# Fitting a nanobody to ImpM

The surface this nanobody covers on ImpM, a type VI secretion system protein from Burkholderiaceae, combines helices, loops and a short stretch of strand, with both nonpolar and charged side chains.

Target: MNAREQIDAGFYGKVRTHGDFVGRGLSDAFVRRWDAWLQRGLLAARTRYPDDWLDRYLAMPVWRFSACASVADECACTGVLMPGIDAVGRYFPFAIARRIDGEPRGGASPWHDEACALALSTLAPSFSLKAFEARLAALSARPFGCVACDSGSAWWTERGAPHRHDGALDADLFLHLLDDAA

Starting nanobody: EVKLVESGGGLVQPGGSLRLSCAASGGFSDLVIDGWYRQTPGKQRDLVADILSSGSTNYGDSVKGRFTISRDNTKNTVYLQMNSLKPEDTAVYYCARLDLGSRRPLRGVMEYWGQGTQVTVSS

A model of the two together, with the target as the first chain:
């Protein structure tokens, strides 16, 4: 196994400055599972909401998350997920994530607010991937806590109770993230 | 509606200092990116500095160590302290706010710009 040994935060998805996926700092296992999940999720959304899936996608908030080991990666992880768009107008979510040594704990924290702001900076007119990566490295050095998950993942925004999802990341989870459930 | 008004520009000798202010009127949002950009004739606006809601700052390479961005939330004002000014800093400086406080990042993002303030560093 030559998985990345990086404990820093990484990213994956689409940003307005690039015509294809961008990513760095996440394990190959994370990227494969995450990408497959989101591809299935987007397909499920188009099938479930054939007339308004895009309106729902464009309205998706930034979700904070934590995932237990073996859900998104071999290790537990935490991060944020937001709707993304590339330079040619194609949609795919953008994520920032980091590994957790052990189990998610400590509750919601300022780290996720900072991660949300950083993910949203991909929409700024001044966005540069180089500057983003420097800020991500600084964020990786910050202490964090996150919402506990028992056997799957937990998803939250700045309001409402966390949504808990058992088991693997699946299409039903993604449809929930598109709905107005908070 | 958010409106941004810059002030503090002017003429200064090389090595001098200026402090730009950007007063925002309108509502507050929990999630904004405030920044200063500059533009010379015939060129695109370049990032000078920005500051995230978290307080995290970023600077263009040519101004690092000389310029400092800060925010006073009680006055809803963003500042750019410009020290050790050089002739190449001559430009129109614009403040901008990217308001991300809606729950719809791709649909609810609002972009506001000031009218600009001239900074001239005479050689």
């Amino acid at each position: 196994m030559n998985a990345r040994e990086q404990i820093d935060a990484g990213f994956y998805g689409k940003v307005r400055t690039h015509g294809d996926f961008v990513g760095r700092g996440l394990s190959d296992a994370f990227v494969r599972r995450w990408d497959a999940w989101l591809q299935r999720g987007l397909l499920a959304a188009r099938t479930r909401y054939p007339d308004d899936w895009l309106d729902r996608y464009l309205a998706m908030p930034v979700w904070r998350f934590s995932a237990c080991a073996s859900v998104a990666d071999e290790c537990a992880c935490t991060g944020v997920l937001m709707p993304g768009i590339d330079a040619v107008g194609r949609y795919f979510p953008f994520a920032i994530a980091r590994r957790i040594d052990g189990e998610p704990r400590g509750g919601a924290s300022p780290w996720h607010d900072e991660a949300c702001a950083l993910a949203l900076s991909t929409l700024a007119p001044s966005f540069s991937l180089k500057a983003f990566e420097a800020r991500l490295a600084a964020l990786s050095a910050r202490p964090f806590g996150c919402v506990a998950c028992d056997s799957g993942s937990a998803w939250w925004t700045e309001r409402g109770a966390p949504h808990r999802h058992d088991g693997a990341l699946d299409a039903d989870l993604f449809l929930h993230l598109l709905d107005d459930a908070a | 509606e958010v409106k941004l008004v810059e002030s503090g520009g002017g003429l200064v000798q090389p090595g001098g200092s200026l402090r730009l202010s950007c007063a925002a009127s309108g509502g507050f949002s929990d999630l904004v990116i405030d920044g200063w950009y500059r533009q010379t004739p015939g060129k695109q606006r370049d990032l000078v500095a920005d500051i995230l809601s978290s307080g995290s700052t970023n600077y263009g390479d040519s101004v690092k160590g000389r310029f400092t961005i800060s925010r006073d939330n009680t006055k809803n004002t963003v500042y750019l302290q410009m020290n050790s000014l050089k002739p190449e800093d001559t430009a129109v400086y614009y403040c901008a706010r990217l308001d991300l406080g809606s729950r719809r990042p791709l649909r609810g993002v609002m972009e506001y710009w000031g009218q600009g303030t001239q900074v001239t560093v005479s050689s």

However plausible, all structures and binding effects here are computed, not measured. Numbering is sequential along each chain, not an antibody scheme. Each step substitutes binder residues in the running best, and only improvements carry forward.

## Step 1

The starting nanobody has no reliable pose, so its contacts are unknown. Do p.Ser29Ala and p.Leu31Val, both in CDR1, make the association less stable?

Prediction: No, it becomes far more stable, and both substitutions enter the running best. Neither new residue steadily touches the target, so contacts do not explain the gain, and neither can be credited alone.

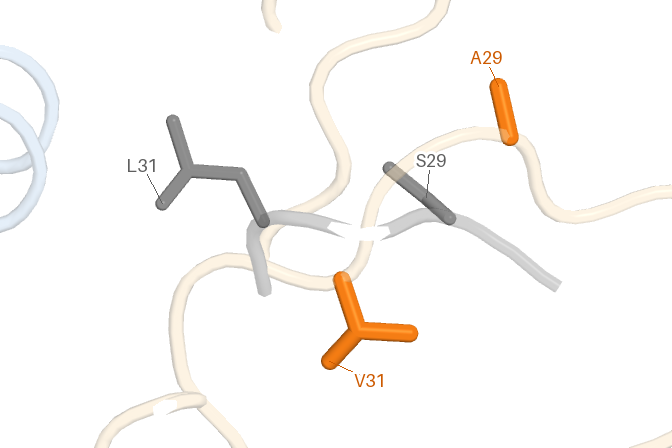
p.Ser29Ala and p.Leu31Val, with the old binder overlaid on the new pose: old side chains are gray, new ones orange, and target residues (none near enough here) blue. Only one of the repeated predictions is pictured each time, with dashes for its possible hydrogen bonds; some don't hold up in repeat predictions, and the text doesn't count them.

## Step 2

Binder Val32 in CDR1 rests against target Ala117 and Leu120. Is the p.Val32Thr variant predicted to be the better binder?

Prediction: No, far worse. The pose becomes unreliable. Threonine resembles valine in shape, so its hydroxyl may be unwelcome on this nonpolar patch.

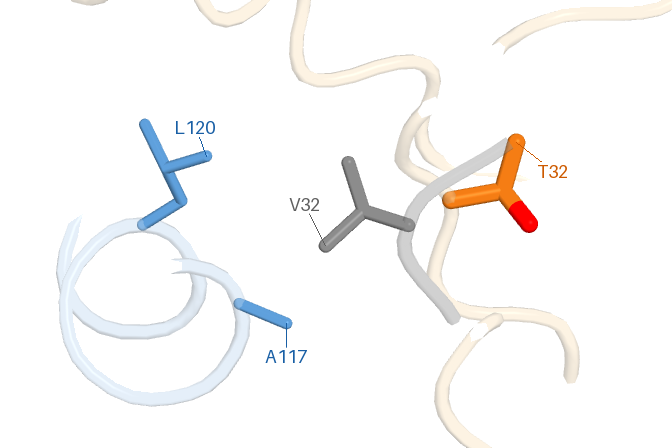
p.Val32Thr with target Ala117 and Leu120.

## Step 3

Binder Leu100 in CDR3 touches target Leu120. Which direction does binding move with p.Leu100Phe?

Prediction: Upward, and the substitution joins the running best. Phe100 reaches target Leu123 as well as Leu120, its ring probably covering these hydrophobic side chains better.

The pose also shifts, which may contribute. Binder Val31 meets target Leu120, binder Ile33 meets target Ser121, and binder Tyr37 hydrogen-bonds to target Ser126. Binder Val32 loses its packing, and binder Ser54 its hydrogen bond to target Glu114.

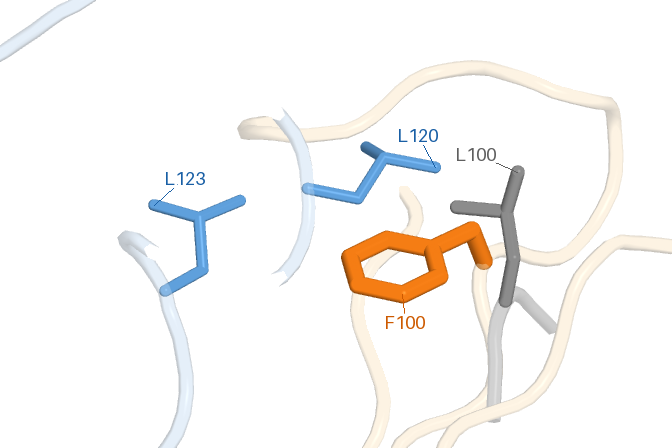
p.Leu100Phe with target Leu120 and Leu123.

## Step 4

Binder Ile33 (CDR1) sits against target Leu120 and Ser121, and binder Arg103 (CDR3) against target Glu158 and Arg159. Does p.Ile33Leu with p.Arg103Ser at least match the running best?

Prediction: No, it falls far short. Leu33 only grazes target Ala124 and Arg135, and Ser103 target Pro61. Lost packing at either site could be responsible.

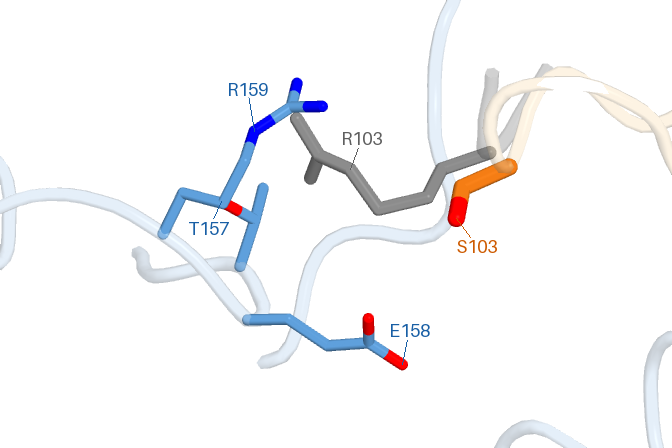
p.Arg103Ser with target Thr157, Glu158 and Arg159.

## Step 5

Binder Arg103 lies along target Glu158 and the like-charged Arg159. Does p.Arg103Thr make the association less stable?

Prediction: Yes, much less stable. Thr103 hydrogen-bonds to target Glu158 and, backbone to backbone, to target Val62. These bonds and the relief of charge repulsion apparently cannot replace arginine's long side chain.

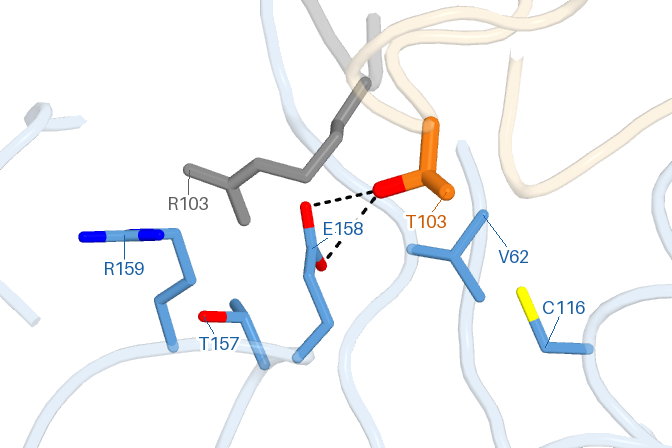
p.Arg103Thr with target Val62, Glu158 and Arg159.

## Step 6

Binder Leu98 (CDR3) contacts target Leu123, Ala124 and Pro125, while binder Arg103 contacts target Glu158 and Arg159. Is p.Leu98Val with p.Arg103Ser predicted to bind better?

Prediction: No, far worse. Val98 retains only target Ala124, and Ser103 just brushes target Met60 and Pro61. Both shorter side chains probably leave surface uncovered.

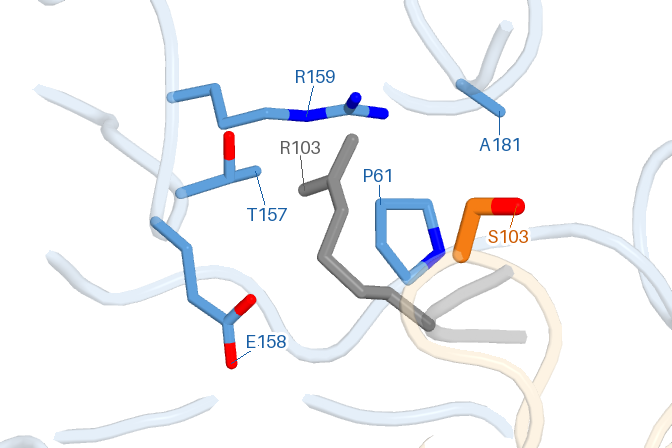
p.Arg103Ser with target Pro61, Glu158 and Arg159.

## Step 7

Binder Arg103 leans on target Glu158 and Arg159. Which way does binding move with p.Arg103Ser alone?

Prediction: Downward. Serine only skims target Pro61, Val62 and Glu158, probably lacking reach. The loss is milder than in steps 4 and 6, suggesting the accompanying substitutions also hurt.

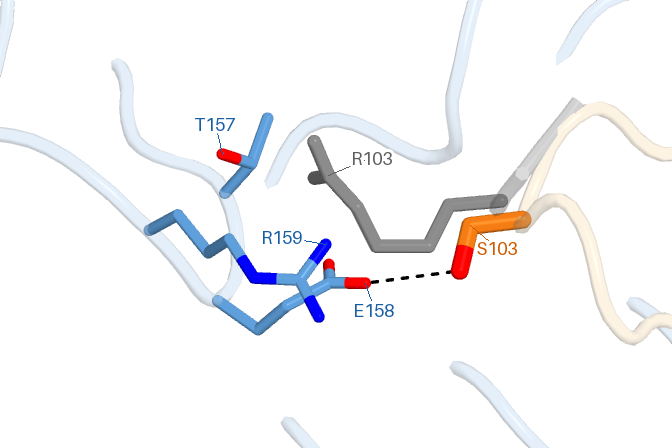
p.Arg103Ser beside target Thr157, Glu158 and Arg159.

## Step 8

Binder Ser54 in CDR2 touches target Glu114. Is the p.Ser54Thr variant at least as good as the running best?

Prediction: No, it falls short. Thr54 keeps that contact, but binder Leu52 leaves target Leu118. The added methyl may disturb how CDR2 sits on the helix.

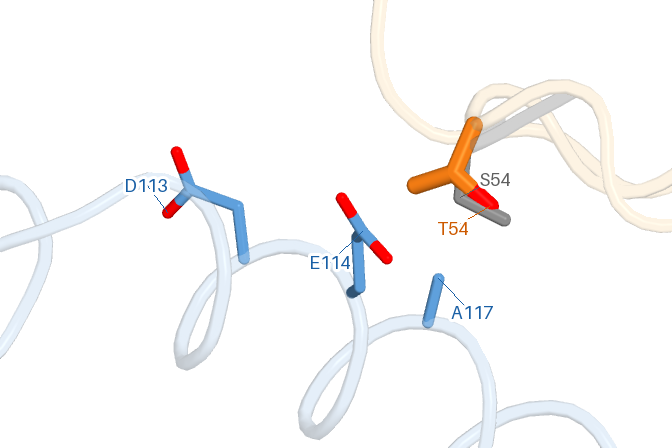
p.Ser54Thr with target Asp113, Glu114 and Ala117.

## Step 9

Binder Leu98 spans target Leu123, Ala124 and Pro125. Does p.Leu98Val alone destabilize the association?

Prediction: Yes, it becomes less stable. Val98 misses target Leu123, and binder Arg107 loses its backbone hydrogen bond to target Leu58. Valine, though hydrophobic, seems too short.

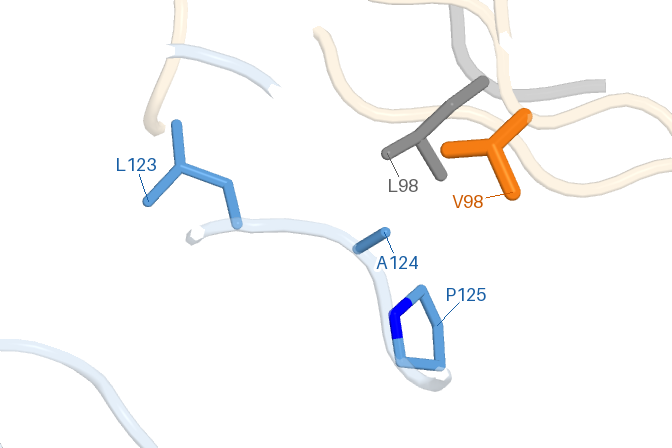
p.Leu98Val with target Leu123, Ala124 and Pro125.

## Step 10

Binder Ile33 nestles against target Leu120 and Ser121. Is p.Ile33Leu alone predicted to give a better binder?

Prediction: No, a far worse one. Leu33 makes only glancing contact with target Ser121 and Ala124, and binder Val32 replaces Val31 against target Leu120. The two amino acids are isomers, so branching next to the backbone probably matters.

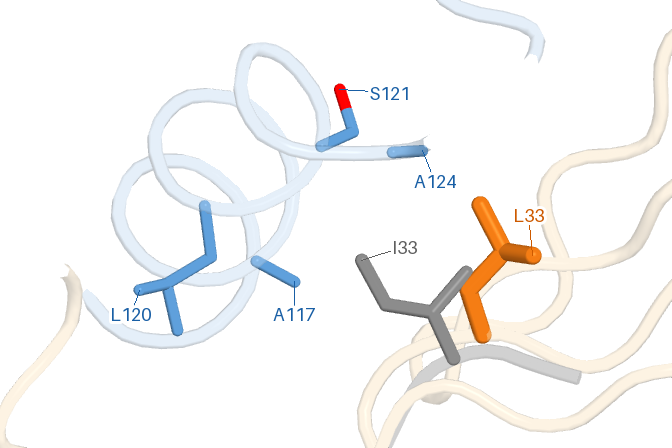
p.Ile33Leu with target Leu120, Ser121 and Ala124.

## Step 11

Binder Ser54 touches target Glu114, whereas binder Ser102 (CDR3) has no lasting target contact. Where does binding move with p.Ser54Thr and p.Ser102Leu?

Prediction: Sharply downward. Thr54 adds a hydrogen bond to target Glu114, Leu102 finds no steady partner, and binder Val32 takes over target Leu120 from binder Val31. The contacts do not clearly explain so large a drop.

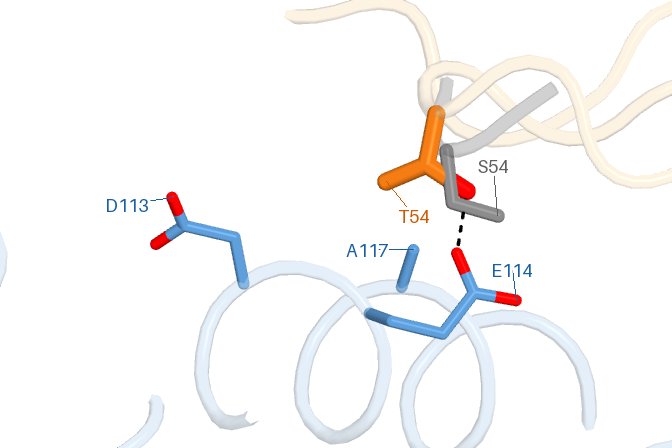
p.Ser54Thr beside target Asp113, Glu114 and Ala117.

## Step 12

Binder Arg103 extends over target Glu158 and Arg159. Does p.Arg103Ile clear the bar set by the running best?

Prediction: No, it misses widely. Ile103 scarcely touches target Met60, Pro61 and Val62. Serine, threonine and isoleucine all lose, suggesting this position needs arginine's length, its charge near target Glu158, or both.

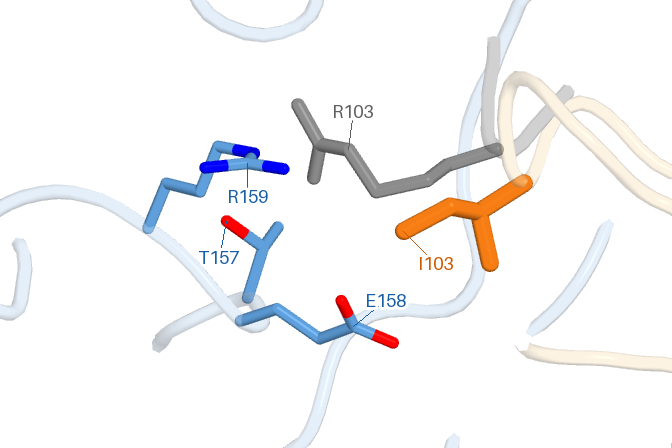
p.Arg103Ile with target Thr157, Glu158 and Arg159.

## Step 13

Binder Ser102 lacks a steady partner. Binder Arg107 (CDR3) forms a salt bridge with target Asp55, lies against target Leu58 and Ala59, and shares a backbone hydrogen bond with that leucine. Do p.Ser102Leu and p.Arg107Leu make the association less stable?

Prediction: Yes, stability falls. Leu107 keeps only the packing against target Leu58, while Leu102 grazes target Pro61 and Glu158. The lost polar bonds plausibly matter, though neither substitution is isolated.

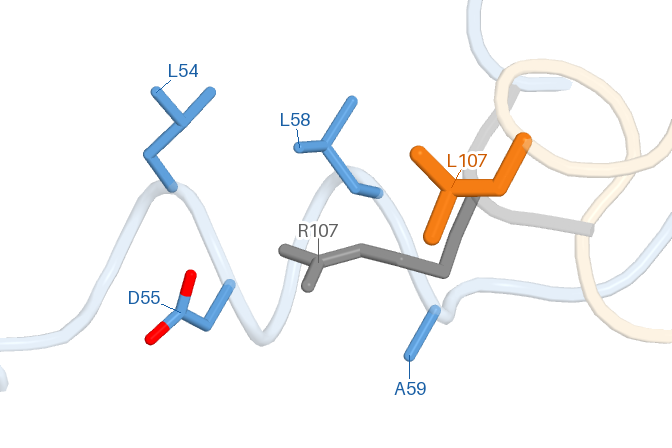
p.Arg107Leu with target Asp55, Leu58 and Ala59.

## Step 14

Binder Ile33 contacts target Leu120 and Ser121, and binder Ser54 contacts target Glu114. Is p.Ile33Leu with p.Ser54Thr predicted to bind better?

Prediction: No, much worse. Thr54 stays on target Glu114, but Leu33 merely brushes target Ala124 and Arg135. Each substitution loses alone, and neither appears to rescue the other.

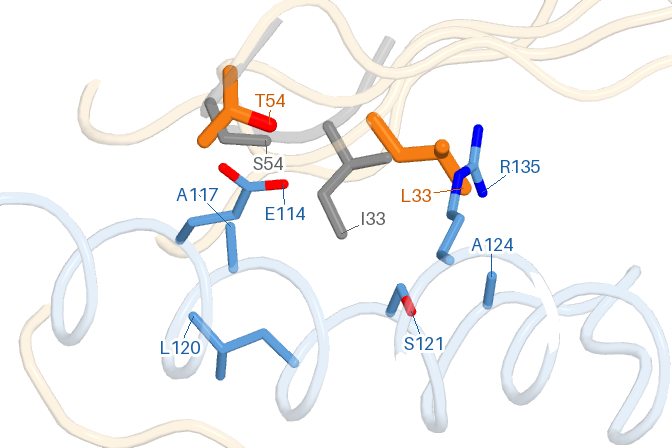
p.Ile33Leu and p.Ser54Thr with target Glu114, Leu120, Ser121, Ala124 and Arg135.

## Step 15

Binder Ser102 holds no steady contact, while neighboring Arg103 meets target Glu158 and Arg159. Which direction does binding take with p.Ser102Leu and p.Arg103Ser?

Prediction: Steeply downward. Leu102 settles against target Val62, Cys116, Leu120 and Glu158, with a backbone hydrogen bond to that valine. However, Ser103 only skims target Ala59, Met60 and Pro61, and binder Arg107 loses its backbone bond to target Leu58. The new packing apparently cannot offset these losses.

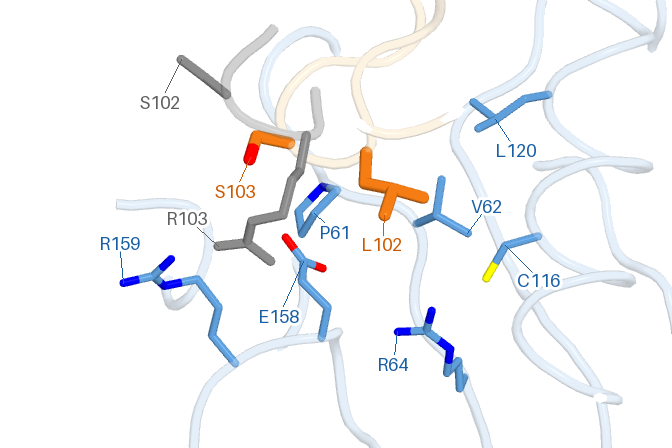
p.Ser102Leu and p.Arg103Ser with target Val62, Cys116, Leu120, Glu158 and Arg159.

## Step 16

Binder Leu106 in CDR3 sits among target Leu58, Pro83 and Leu123. Does p.Leu106Ile at least equal the running best?

Prediction: No, it falls far below. Ile106 trades target Leu123 for Gly84, and binder Val32 replaces Val31 on the target helix. Moving the branch point likely spoils the hydrophobic fit.

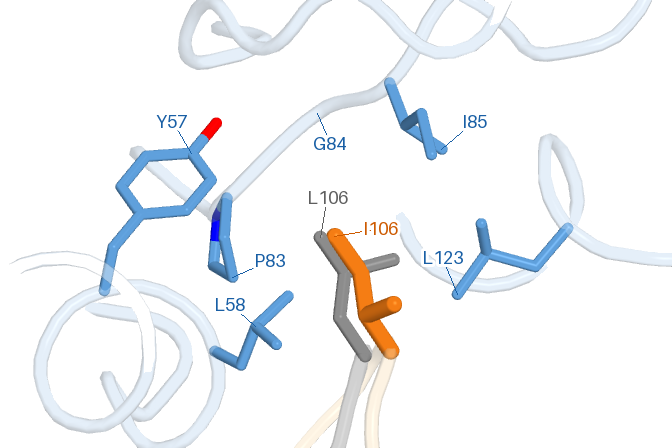
p.Leu106Ile with target Leu58, Pro83, Gly84 and Leu123.

## Step 17

Binder Asp50 in CDR2 forms a salt bridge with target Arg135. Does p.Asp50Glu make the association less stable?

Prediction: Yes, far less stable. Glu50 keeps the bridge and adds packing, but binder Val31 leaves target Leu120 as binder Val32 meets target Ala117 and Leu120. The extra methylene may push the binder out of position.

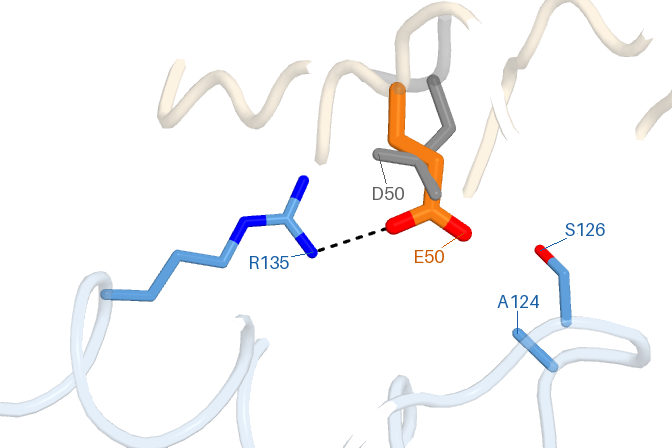
p.Asp50Glu with target Ala124, Ser126 and Arg135.

## What ImpM wants from a binder

The overall best comes from step 3 and carries p.Ser29Ala, p.Leu31Val and p.Leu100Phe. It is predicted to bind far better than the start, with moderate confidence in its modelled interface.

Final nanobody: EVKLVESGGGLVQPGGSLRLSCAASGGFADVVIDGWYRQTPGKQRDLVADILSSGSTNYGDSVKGRFTISRDNTKNTVYLQMNSLKPEDTAVYYCARLDFGSRRPLRGVMEYWGQGTQVTVSS

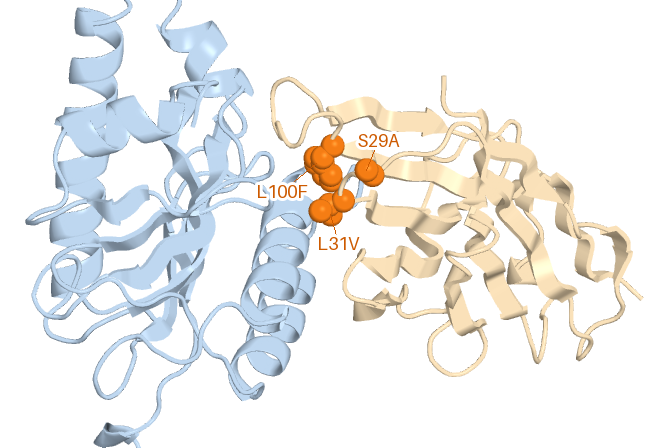
The final complex, with the target pale blue, the binder pale orange and the substituted side chains as orange spheres.

The predictions favor hydrophobic cover around target Leu120 and Leu123, supplied by binder Val31, beta-branched Ile33, Leu98, aromatic Phe100, Pro105 and Leu106. Around this core they favor short, acidic binder Asp50 facing target Arg135, small binder Ser54 beside target Glu114, and long, basic binder Arg103 near target Glu158. Binder Arg107 opposite target Asp55 probably helps too.

They disfavor threonine at binder positions 32 and 54, shorter side chains at 98 and 103, a longer acid at 50, and exchanging leucine and isoleucine at 33 or 106. On this surface, even substitutions that preserve charge or hydrophobicity can cost predicted binding when they change shape or reach.